Designing an antibody Fv against a Bhargavaea DUF2188 protein

A surface that mixes charged side chains, aromatic rings and exposed backbone poses a difficult chemical problem. A binder must cover the nonpolar parts while compensating the polar groups that it strips of water. The site on the DUF2188 domain-containing protein from Bhargavaea was such a surface, spread over helix, strand and a proline-rich loop.

Target sequence: MGKNIHVIPVDDRWGVKAEGESEPSQVVDTQEEAFEIGRELAKQERSELLIHGEDGQIRERNTYGKDPFPPRG

Starting Fv: VH: EVQLVESGGGLVQPGRSLRLSCAASGFKFKYYLMHWVRQVPGKGLEWVSGIEGDSGRTGYVKSVKGRFTISRDNAKNSLYLQMNSLRAEDTALYYCVKGLGDTSSGGGFKSWGQGTLVTVSS VL: DIQMTQSPSTLSASVGDRVTITCRASQSIDDALAWYQQKPGKAPKFLIYKTSNLNRGTPSRFSGSGDGTEFSLTISSLQPDDFATYYCLESLSAPFTFGQGTKVEIK

Folding the sequences together gives this model.
């Protein structure tokens, strides 16, 4: 299980930040853009995506783990 | 605020069909695993079917496989359950359910609608 | 398919009691276990996911533990609002399986 990913406000834009890092790895114009990037990272890490509001409060927490629909034999 | 509103339930005879609908709002529908869960009144919960947001991959409980089809329309924020060849044991309250994420296990069934009642009786 | 067995089926308790409900999986589900509370006429309420993570809004008197095949939900000091039916769910992979439920009622 990898690091959790945060979608955070950065001034009037939105950042994607791995938990434990001091700075976002990407800053984009909208929360939806940041969400899409963060979602893919959290899926790769098999971790959680924590989505913050404009006030900095965590508003949503999405969990990404193992494949829920593994191949059927 | 997440809202899930089911419709399409009713009384039908065995062997007939019903189509359930769920109107979703308050979240980015296409990014979430969506489910149908049913409950016989006064009894326990049974997961019926689920569908991923991206891939559209689906899963079914064994007792409904081949008879029920889950689908979604991400443009309309809508989830559907086509129920064919209905049986008395399909009688239940059917809930529309939002998962914690898409394509991944380990989360849970976070948000639930009020349910729509399906009664299969002669 | 994974079978989930809850115990007990019914539990009588008084306000202030420590209550423990157990759930066993027929095979390992790692930590992919969730807990739900349901009151009559209402949809289930999401309490805990991944064994021990409290959903936002779940009172701190609720806790979860376990790993692999054996899991428990504990209410440290039962409150009037806690009389309800509780379900576990294995959330590892489809088909997802609920336990049969545990009704917690007034002694």
């Amino acid at each position: 299980m990898g690091k959790n990913i945060h979608v955070i406000p950065v001034d009037d834009r939105w950042g994607v930040k791995a938990e434990g890092e001091s700075e976002p790895s990407q800053v984009v114009d909208t929360q939806e853009e940041a969400f899409e990037i963060g979602r893919e990272l959290a899926k790769q890490e098999r971790s959680e995506l924590l989505i913050h509001g404009e006030d900095g409060q965590i508003r949503e927490r999405n969990t990404y783990g193992k494949d829920p629909f593994p191949p059927r034999g | 605020e997440v809202q899930l509103v089911e419709s399409g339930g009713g009384l039908v005879q065995p062997g007939r069909s019903l189509r359930l609908s769920c109107a979703a709002s308050g979240f980015k529908f296409k990014y979430y695993l969506m489910h149908w869960v049913r409950q016989v009144p006064g009894k326990g919960l049974e997961w019926v079917s689920g569908i991923e947001g991206d891939s559209g991959r689906t899963g079914y409980v064994k007792s409904v496989k081949g008879r029920f089809t889950i689908s979604r329309d991400n443009a309309k924020n809508s989830l559907y359950l086509q129920m064919n060849s209905l049986r008395a044991e399909d009688t239940a309250l059917y809930y529309c359910v939002k998962g914690l994420g898409d394509t991944s296990s380990g989360g849970g069934f976070k948000s639930w609608g009020q349910g729509t009642l399906v009664t299969v009786s002669s | 398919d994974i079978q989930m067995t809850q115990s007990p089926s019914t539990l009588s308790a008084s306000v202030g009691d420590r209550v423990t409900i157990t759930c066993r999986a027929s095979q390992s589900i790692d930590d992919a276990l969730a807990w739900y509370q349901q009151k009559p006429g209402k949809a289930p309420k999401f309490l805990i996911y991944k064994t021990s993570n409290l959903n936002r809004g779940t009172p701190s008197r609720f806790s979860g533990s376990g790993d692999g095949t054996e899991f428990s939900l504990t209410i440290s000091s039962l409150q009037p609002d806690d009389f309800a039916t509780y379900y576990c769910l294995e959330s590892l992979s489809a088909p997802f399986t609920f336990g049969q439920g545990t009704k917690v009622e007034i002694k």

All structures and effects on binding were computed, and none was measured. Residues are numbered sequentially along each chain, rather than by an antibody scheme. Binder residues carry the label VH or VL, and the parent sequence means the best design at that point.

1. The first variant combined VH Lys28Phe in CDR-H1 with VH Thr103Tyr in CDR-H3. The original contacts were unknown because the starting Fv could not be placed reliably on the target. The pair was expected to improve binding and became the parent sequence. VH Phe28 lay against target Gln31, Glu32 and Phe35, while VH Tyr103 met target Lys43 and Asp67 and formed a main-chain hydrogen bond with target Gly65. The rings plausibly added buried surface, although their contributions were not separated here.

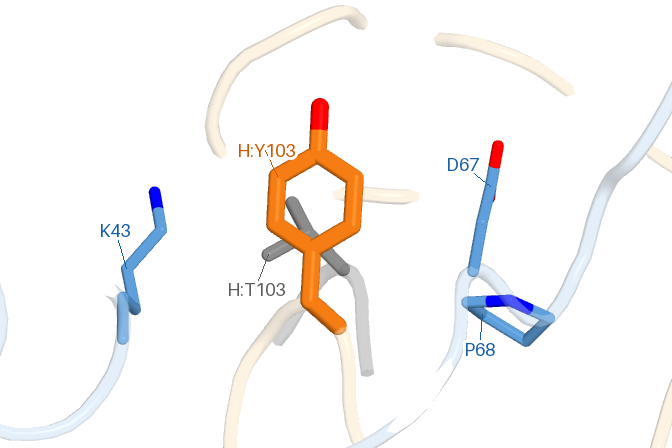
VH Thr103Tyr near target Lys43, Asp67 and Pro68, with the old side chain in gray, the new one in orange and target residues in blue. Dashes in these pictures mark polar contacts in a single prediction; some don't hold up in repeat predictions, and the text doesn't count them.

2. VH Ser104Thr altered a CDR-H3 serine that hydrogen-bonded to the backbone of target Thr63. Set against the parent sequence, the variant was predicted to be an equivalent binder and was not kept. Threonine only grazed target Thr63 and Pro68, suggesting that the lost hydrogen bond had contributed little.

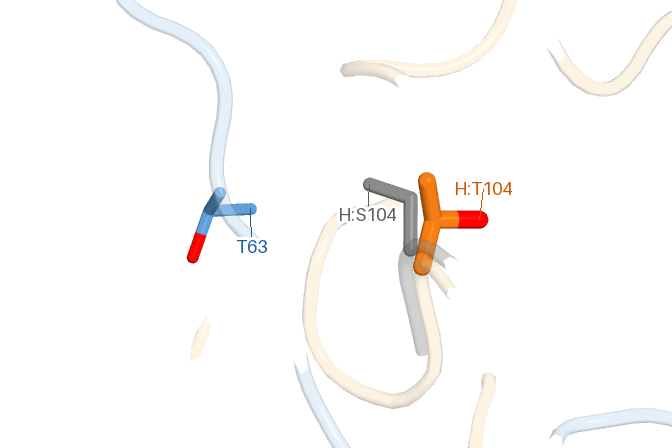
VH Ser104Thr beside target Thr63.

3. VL Arg56Ser shortened a CDR-L2 residue that rested on target Ile58 and hydrogen-bonded to its backbone, close to the like charge of target Arg59. Modelled binding probably persisted unchanged, and the parent sequence stayed. Serine made no lasting contact, and VL Ser93 lost its packing against target Pro70. Relief of repulsion may have offset the missing interactions.

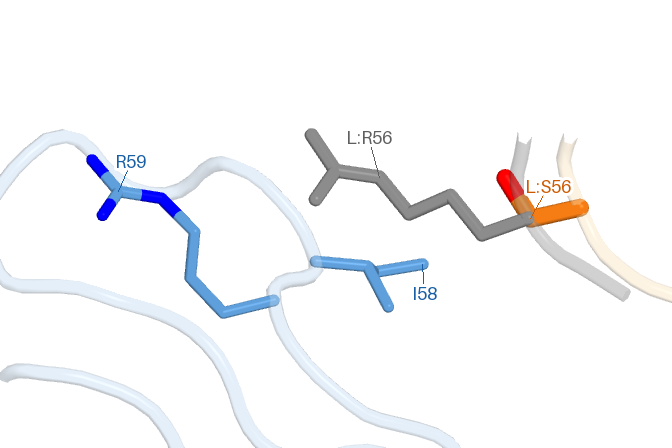
VL Arg56Ser with target Ile58 and Arg59.

4. VH Tyr103Asn replaced the ring lying against target Lys43 and Asp67 with a small amide. The mutation was expected to leave binding much as it was, so tyrosine remained. Asparagine preserved the main-chain bond to target Gly65 and touched target Pro68, which VH Ser105 no longer did. The ring thus seemed dispensable when the backbone pairing survived and other packing was available.

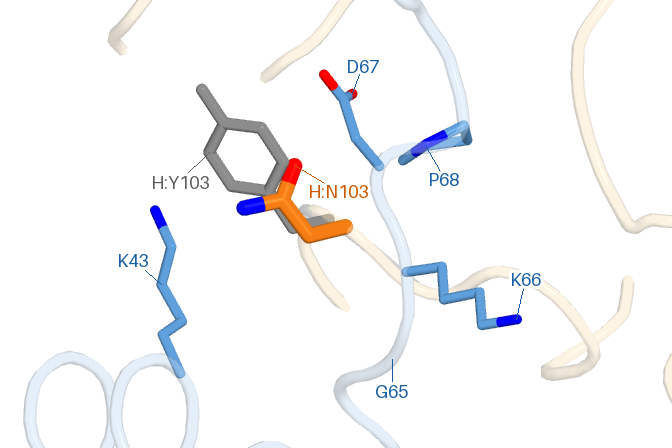
VH Tyr103Asn among target Lys43, Gly65, Asp67 and Pro68.

5. VH Leu33Met changed a CDR-H1 residue in contact with target Phe69. The variant was computed to bind about as well as the parent sequence and was set aside. Methionine met the same ring, so either nonpolar side chain apparently served. Elsewhere, VH Ser105 and VL Ser93 lost contact with target Pro68 and Pro70, respectively, and VH Lys65 approached the like charge of target Arg72.

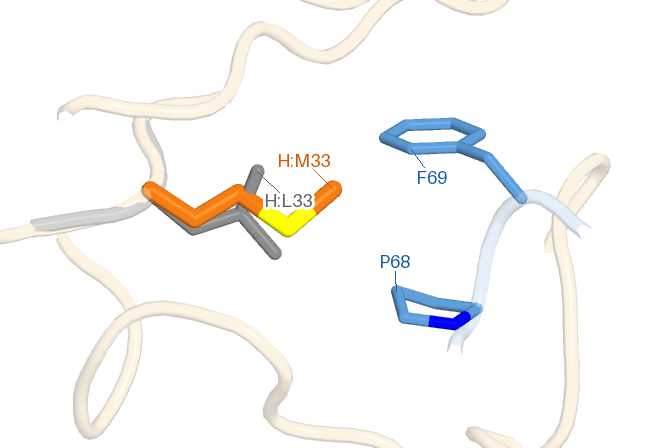
VH Leu33Met next to target Pro68 and Phe69.

6. VH Glu52Ile replaced a CDR-H2 acid that touched target Phe69 and lay near target Asp67. Predicted binding probably improved, and the mutation was carried forward. Isoleucine still contacted target Phe69, while VH Leu33 took over from VH Ser105 against target Pro68. The likely benefit was the removal of repulsion between carboxylates, together with a more suitable, nonpolar neighbor for the aromatic ring.

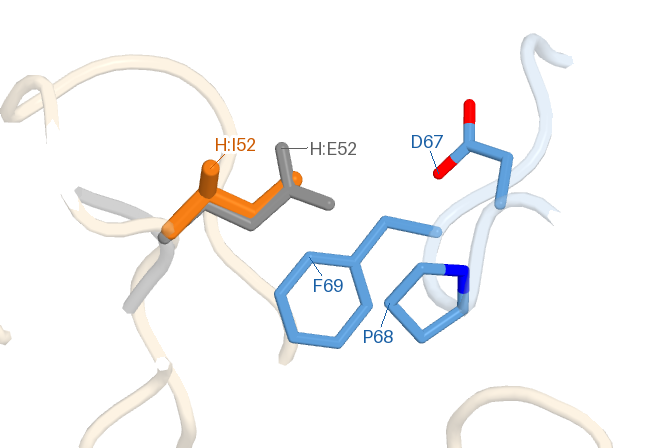
VH Glu52Ile with target Asp67, Pro68 and Phe69.

7. VH Tyr103Ile exchanged the tyrosine that contacted target Lys43, Gly65 and Asp67 for an aliphatic residue. It was expected to weaken binding and was dropped. Isoleucine retained only the contact with target Lys43, and target Pro68 traded VH Leu33 for VL Ser93. Unlike asparagine, isoleucine lost the main-chain bond to target Gly65, perhaps because branching at the beta carbon disfavored the required loop shape.

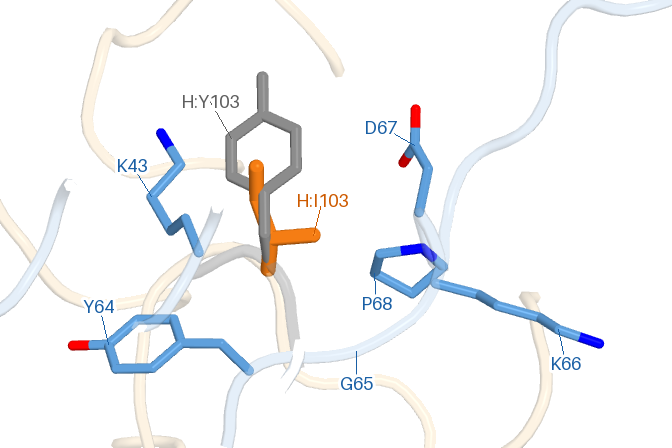
VH Tyr103Ile with target Lys43 and the target loop from Tyr64 to Pro68.

8. VL Arg56Met came together with VL Ser93Arg in CDR-L3. In the current parent sequence, the arginine hydrogen-bonded to the backbone of target Ile58 and Arg59, and the serine merely brushed target Pro68 and Pro70. The variant was predicted to be a far stronger binder and became the new parent sequence. VL Met56 settled against target Ile58 and Glu60, VL Arg93 lay on target Pro70, and VH Ser105 gained a hydrogen bond to the backbone of target Lys66. Better packing at either position could have explained the gain, as neither mutation was tested alone.

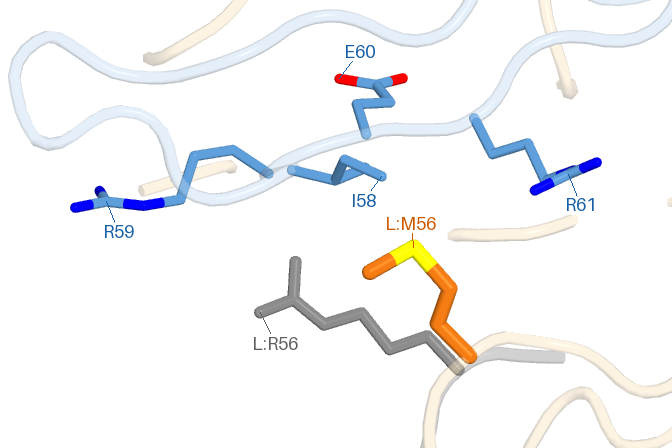
VL Arg56Met along target Ile58, Arg59, Glu60 and Arg61.

9. VH Leu100Gln put an amide in place of a CDR-H3 leucine that leaned on target Thr63. Computed binding probably improved, and glutamine joined the parent sequence. It kept that packing, hydrogen-bonded to the backbone of target Arg61 and paired its own main chain with that of target Thr63. An exposed strand offers polar backbone groups that a leucine side chain cannot satisfy, which likely explained the preference.

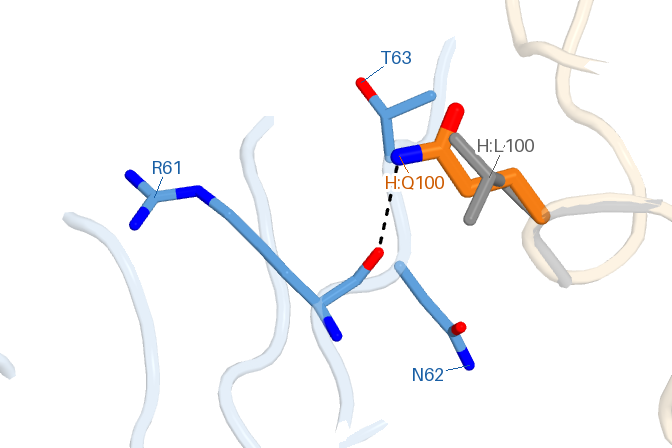
VH Leu100Gln beside target Arg61, Asn62 and Thr63.

10. VH Phe28Val was paired with VL Lys50Ser in CDR-L2. The phenylalanine had covered target Gln31, Glu32 and Phe35, and the lysine had both touched and hydrogen-bonded to target Thr63. The pair was expected to weaken binding greatly and was discarded. Valine reached only target Glu32, and serine found no stable partner. Both replacements seemed too short for their sites, but the cost could not be divided between them.

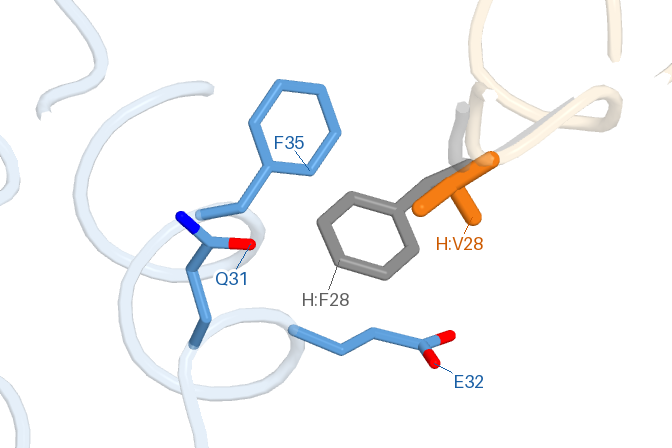
VH Phe28Val facing target Gln31, Glu32 and Phe35.

11. VH Tyr103Phe accompanied the framework mutation VL Tyr49Ser. The VH tyrosine had contacted target Lys43, Gly65 and Asp67, while the VL tyrosine had lain across target Glu48 and Thr63, hydrogen-bonding to the glutamate. The variant was modelled as a much weaker binder than the parent sequence, which stayed. VH Phe103 preserved the old contacts, whereas VL Ser49 scarcely reached target Thr63. Among other shifts, VH Gln100 and VL Lys50 lost their hydrogen bonds to that threonine. This pointed to the framework mutation as the likelier cause, without proving it.

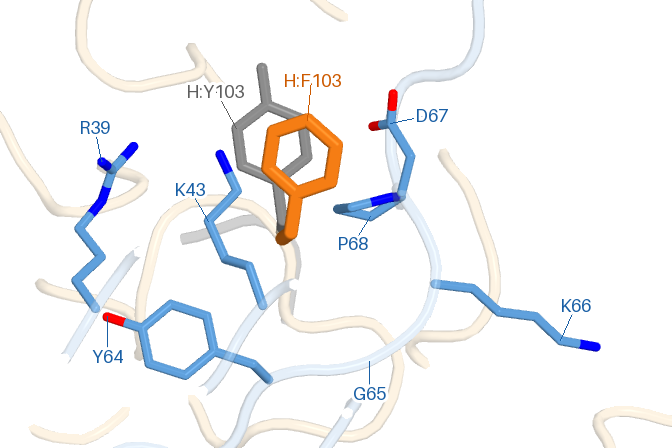
VH Tyr103Phe with target Arg39, Lys43 and the target loop from Tyr64 to Pro68.

12. VH Asp102Gly removed a CDR-H3 side chain that formed a salt bridge with target Arg39. Predicted binding probably deteriorated sharply, so aspartate was retained. Glycine made only slight contact with target Tyr64. Although its neighbors found new contacts, the main-chain bonds from VH Gln100 to target Thr63 and from VH Tyr103 to target Gly65 disappeared. The mutation likely both removed a charge pair and loosened the loop.

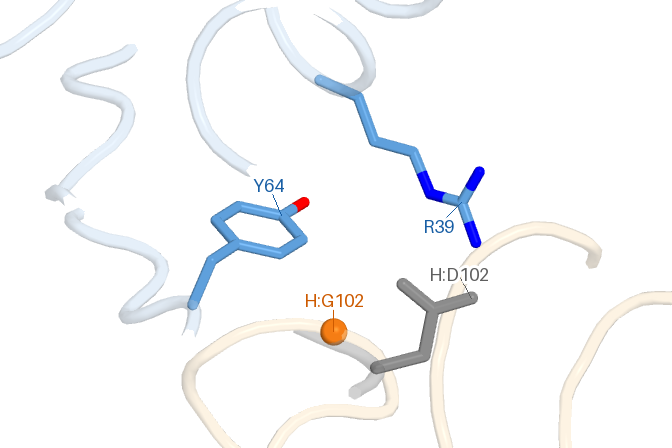
VH Asp102Gly near target Arg39 and Tyr64.

13. VH Lys30Arg in CDR-H1 was combined with VH Arg57Met in CDR-H2. The lysine had just skimmed target Glu32. The arginine had formed a salt bridge with target Asp67, hydrogen-bonded to the backbone of target Phe69 and rested on target Phe69 and Pro71. The mutations were expected to weaken binding severely, and neither was kept. VH Arg30 made no persistent contact, and VH Met57 retained only packing against target Phe69. VH Gln100 also lost its hydrogen bonds to the strand, although VH Lys110 gained polar contacts there. Loss of VH Arg57 was the more plausible cause, but it was not tested alone.

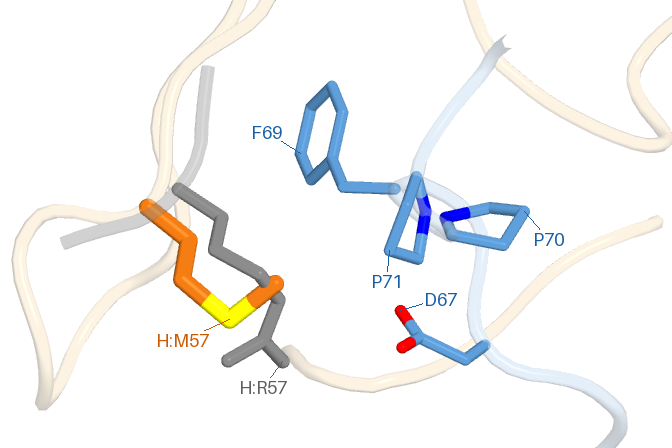
VH Arg57Met with target Asp67, Phe69, Pro70 and Pro71.

14. VH Phe28Lys restored the starting residue where the ring met target Gln31, Glu32 and Phe35. Set against the parent sequence, this variant was predicted to be a far weaker binder, and phenylalanine stayed. Lysine still touched target Glu32 and Phe35, but it missed target Gln31 and formed no salt bridge with the glutamate. This single reversion isolated the value of the phenylalanine, whose flat, rigid face presumably covered the helix better than a flexible, charged chain.

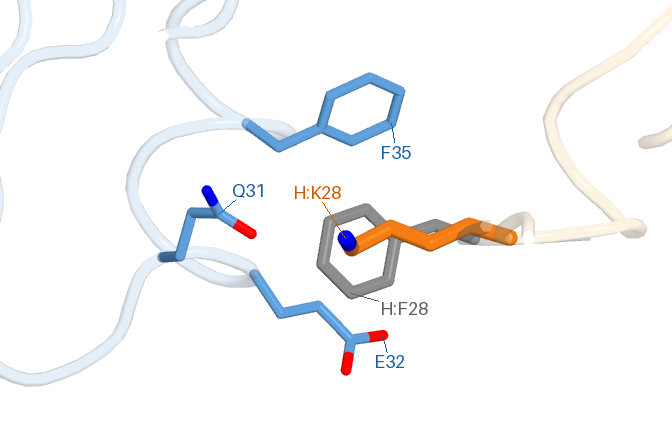
VH Phe28Lys against target Gln31, Glu32 and Phe35.

15. VH Tyr32Asp changed a CDR-H1 tyrosine that sat among target Phe35, Glu60 and Asn62 and hydrogen-bonded to the glutamate and asparagine. Modelled binding probably deteriorated, and the parent sequence was kept. Aspartate lost these interactions and placed a negative charge near target Glu60. Elsewhere, VH Arg57 left target Pro71 and VH Ser105 met target Pro68. Lost packing, lost hydrogen bonds and repulsion could all have contributed.

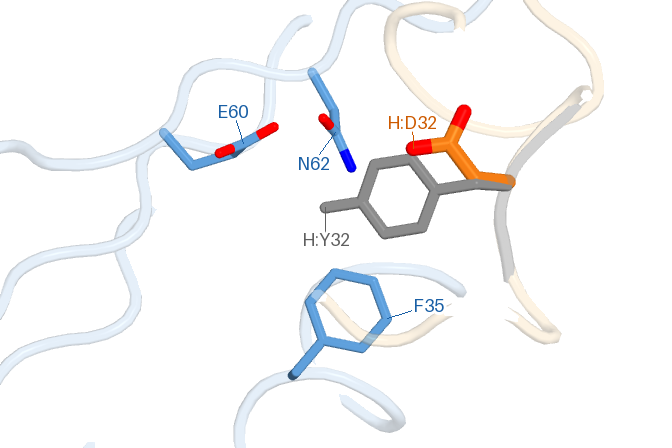
VH Tyr32Asp among target Phe35, Glu60 and Asn62.

16. VH Tyr31Lys in CDR-H1 was made together with VH Tyr103Ser. The former tyrosine had lain along target Phe35, Glu36 and Arg39, hydrogen-bonding to the glutamate, and the latter had contacted target Lys43, Gly65 and Asp67. The pair was expected to weaken binding greatly and was not adopted. VH Lys31 kept the packing and formed a salt bridge with target Glu36, but sat near the positive target Arg39. VH Ser103 only brushed the loop, without the main-chain bond, and VL Lys50 let go of target Thr63. Repulsion at the helix, a looser hold on the loop, or both may have been responsible.

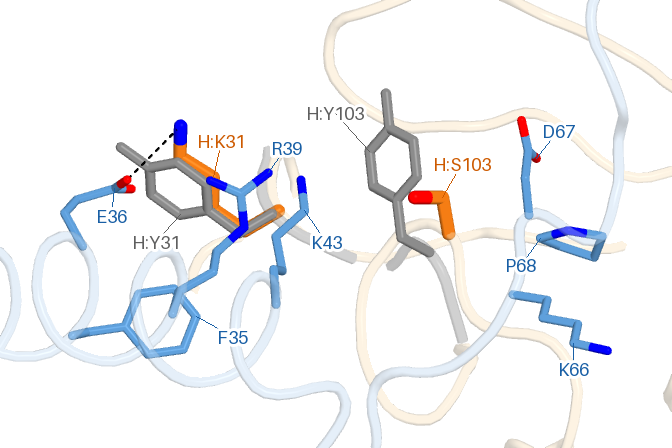
VH Tyr31Lys and VH Tyr103Ser with target Phe35, Glu36, Arg39, Lys43, Lys66, Asp67 and Pro68.

The best design overall was variant 9, which carried VH Lys28Phe, Glu52Ile, Leu100Gln and Thr103Tyr, along with VL Arg56Met and Ser93Arg. It was predicted to bind far better than the starting Fv, and its interface was modelled with confidence.

Final Fv: VH: EVQLVESGGGLVQPGRSLRLSCAASGFFFKYYLMHWVRQVPGKGLEWVSGIIGDSGRTGYVKSVKGRFTISRDNAKNSLYLQMNSLRAEDTALYYCVKGQGDYSSGGGFKSWGQGTLVTVSS VL: DIQMTQSPSTLSASVGDRVTITCRASQSIDDALAWYQQKPGKAPKFLIYKTSNLNMGTPSRFSGSGDGTEFSLTISSLQPDDFATYYCLESLRAPFTFGQGTKVEIK

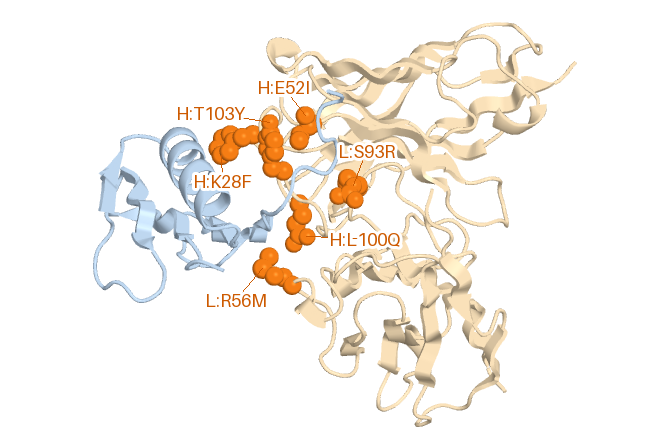
The whole final complex, with the target in pale blue, the binder in pale orange and the side chains that differ from the start as orange spheres.

At the target helix, the predictions favored aromatic side chains, most clearly VH Phe28 and VH Tyr32, with less direct support for VH Tyr31. They also favored an acid at VH 102, opposite target Arg39. Along the strands they preferred hydrogen-bonding partners, notably VH Gln100 and, judging from paired mutations, VL Tyr49 and VL Lys50. VL Met56 and VL Arg93 were favored as a pair.

At the target loop, they favored nonpolar residues at VH 33 and VH 52 around target Phe69, and probably arginine at VH 57 facing target Asp67. VH 103 accepted tyrosine or asparagine, both of which maintained backbone pairing with target Gly65. The predictions argued against placing acids beside target Glu60 or Asp67, against glycine at VH 102 or isoleucine at VH 103, and against trading the rings on the helix for small or charged side chains.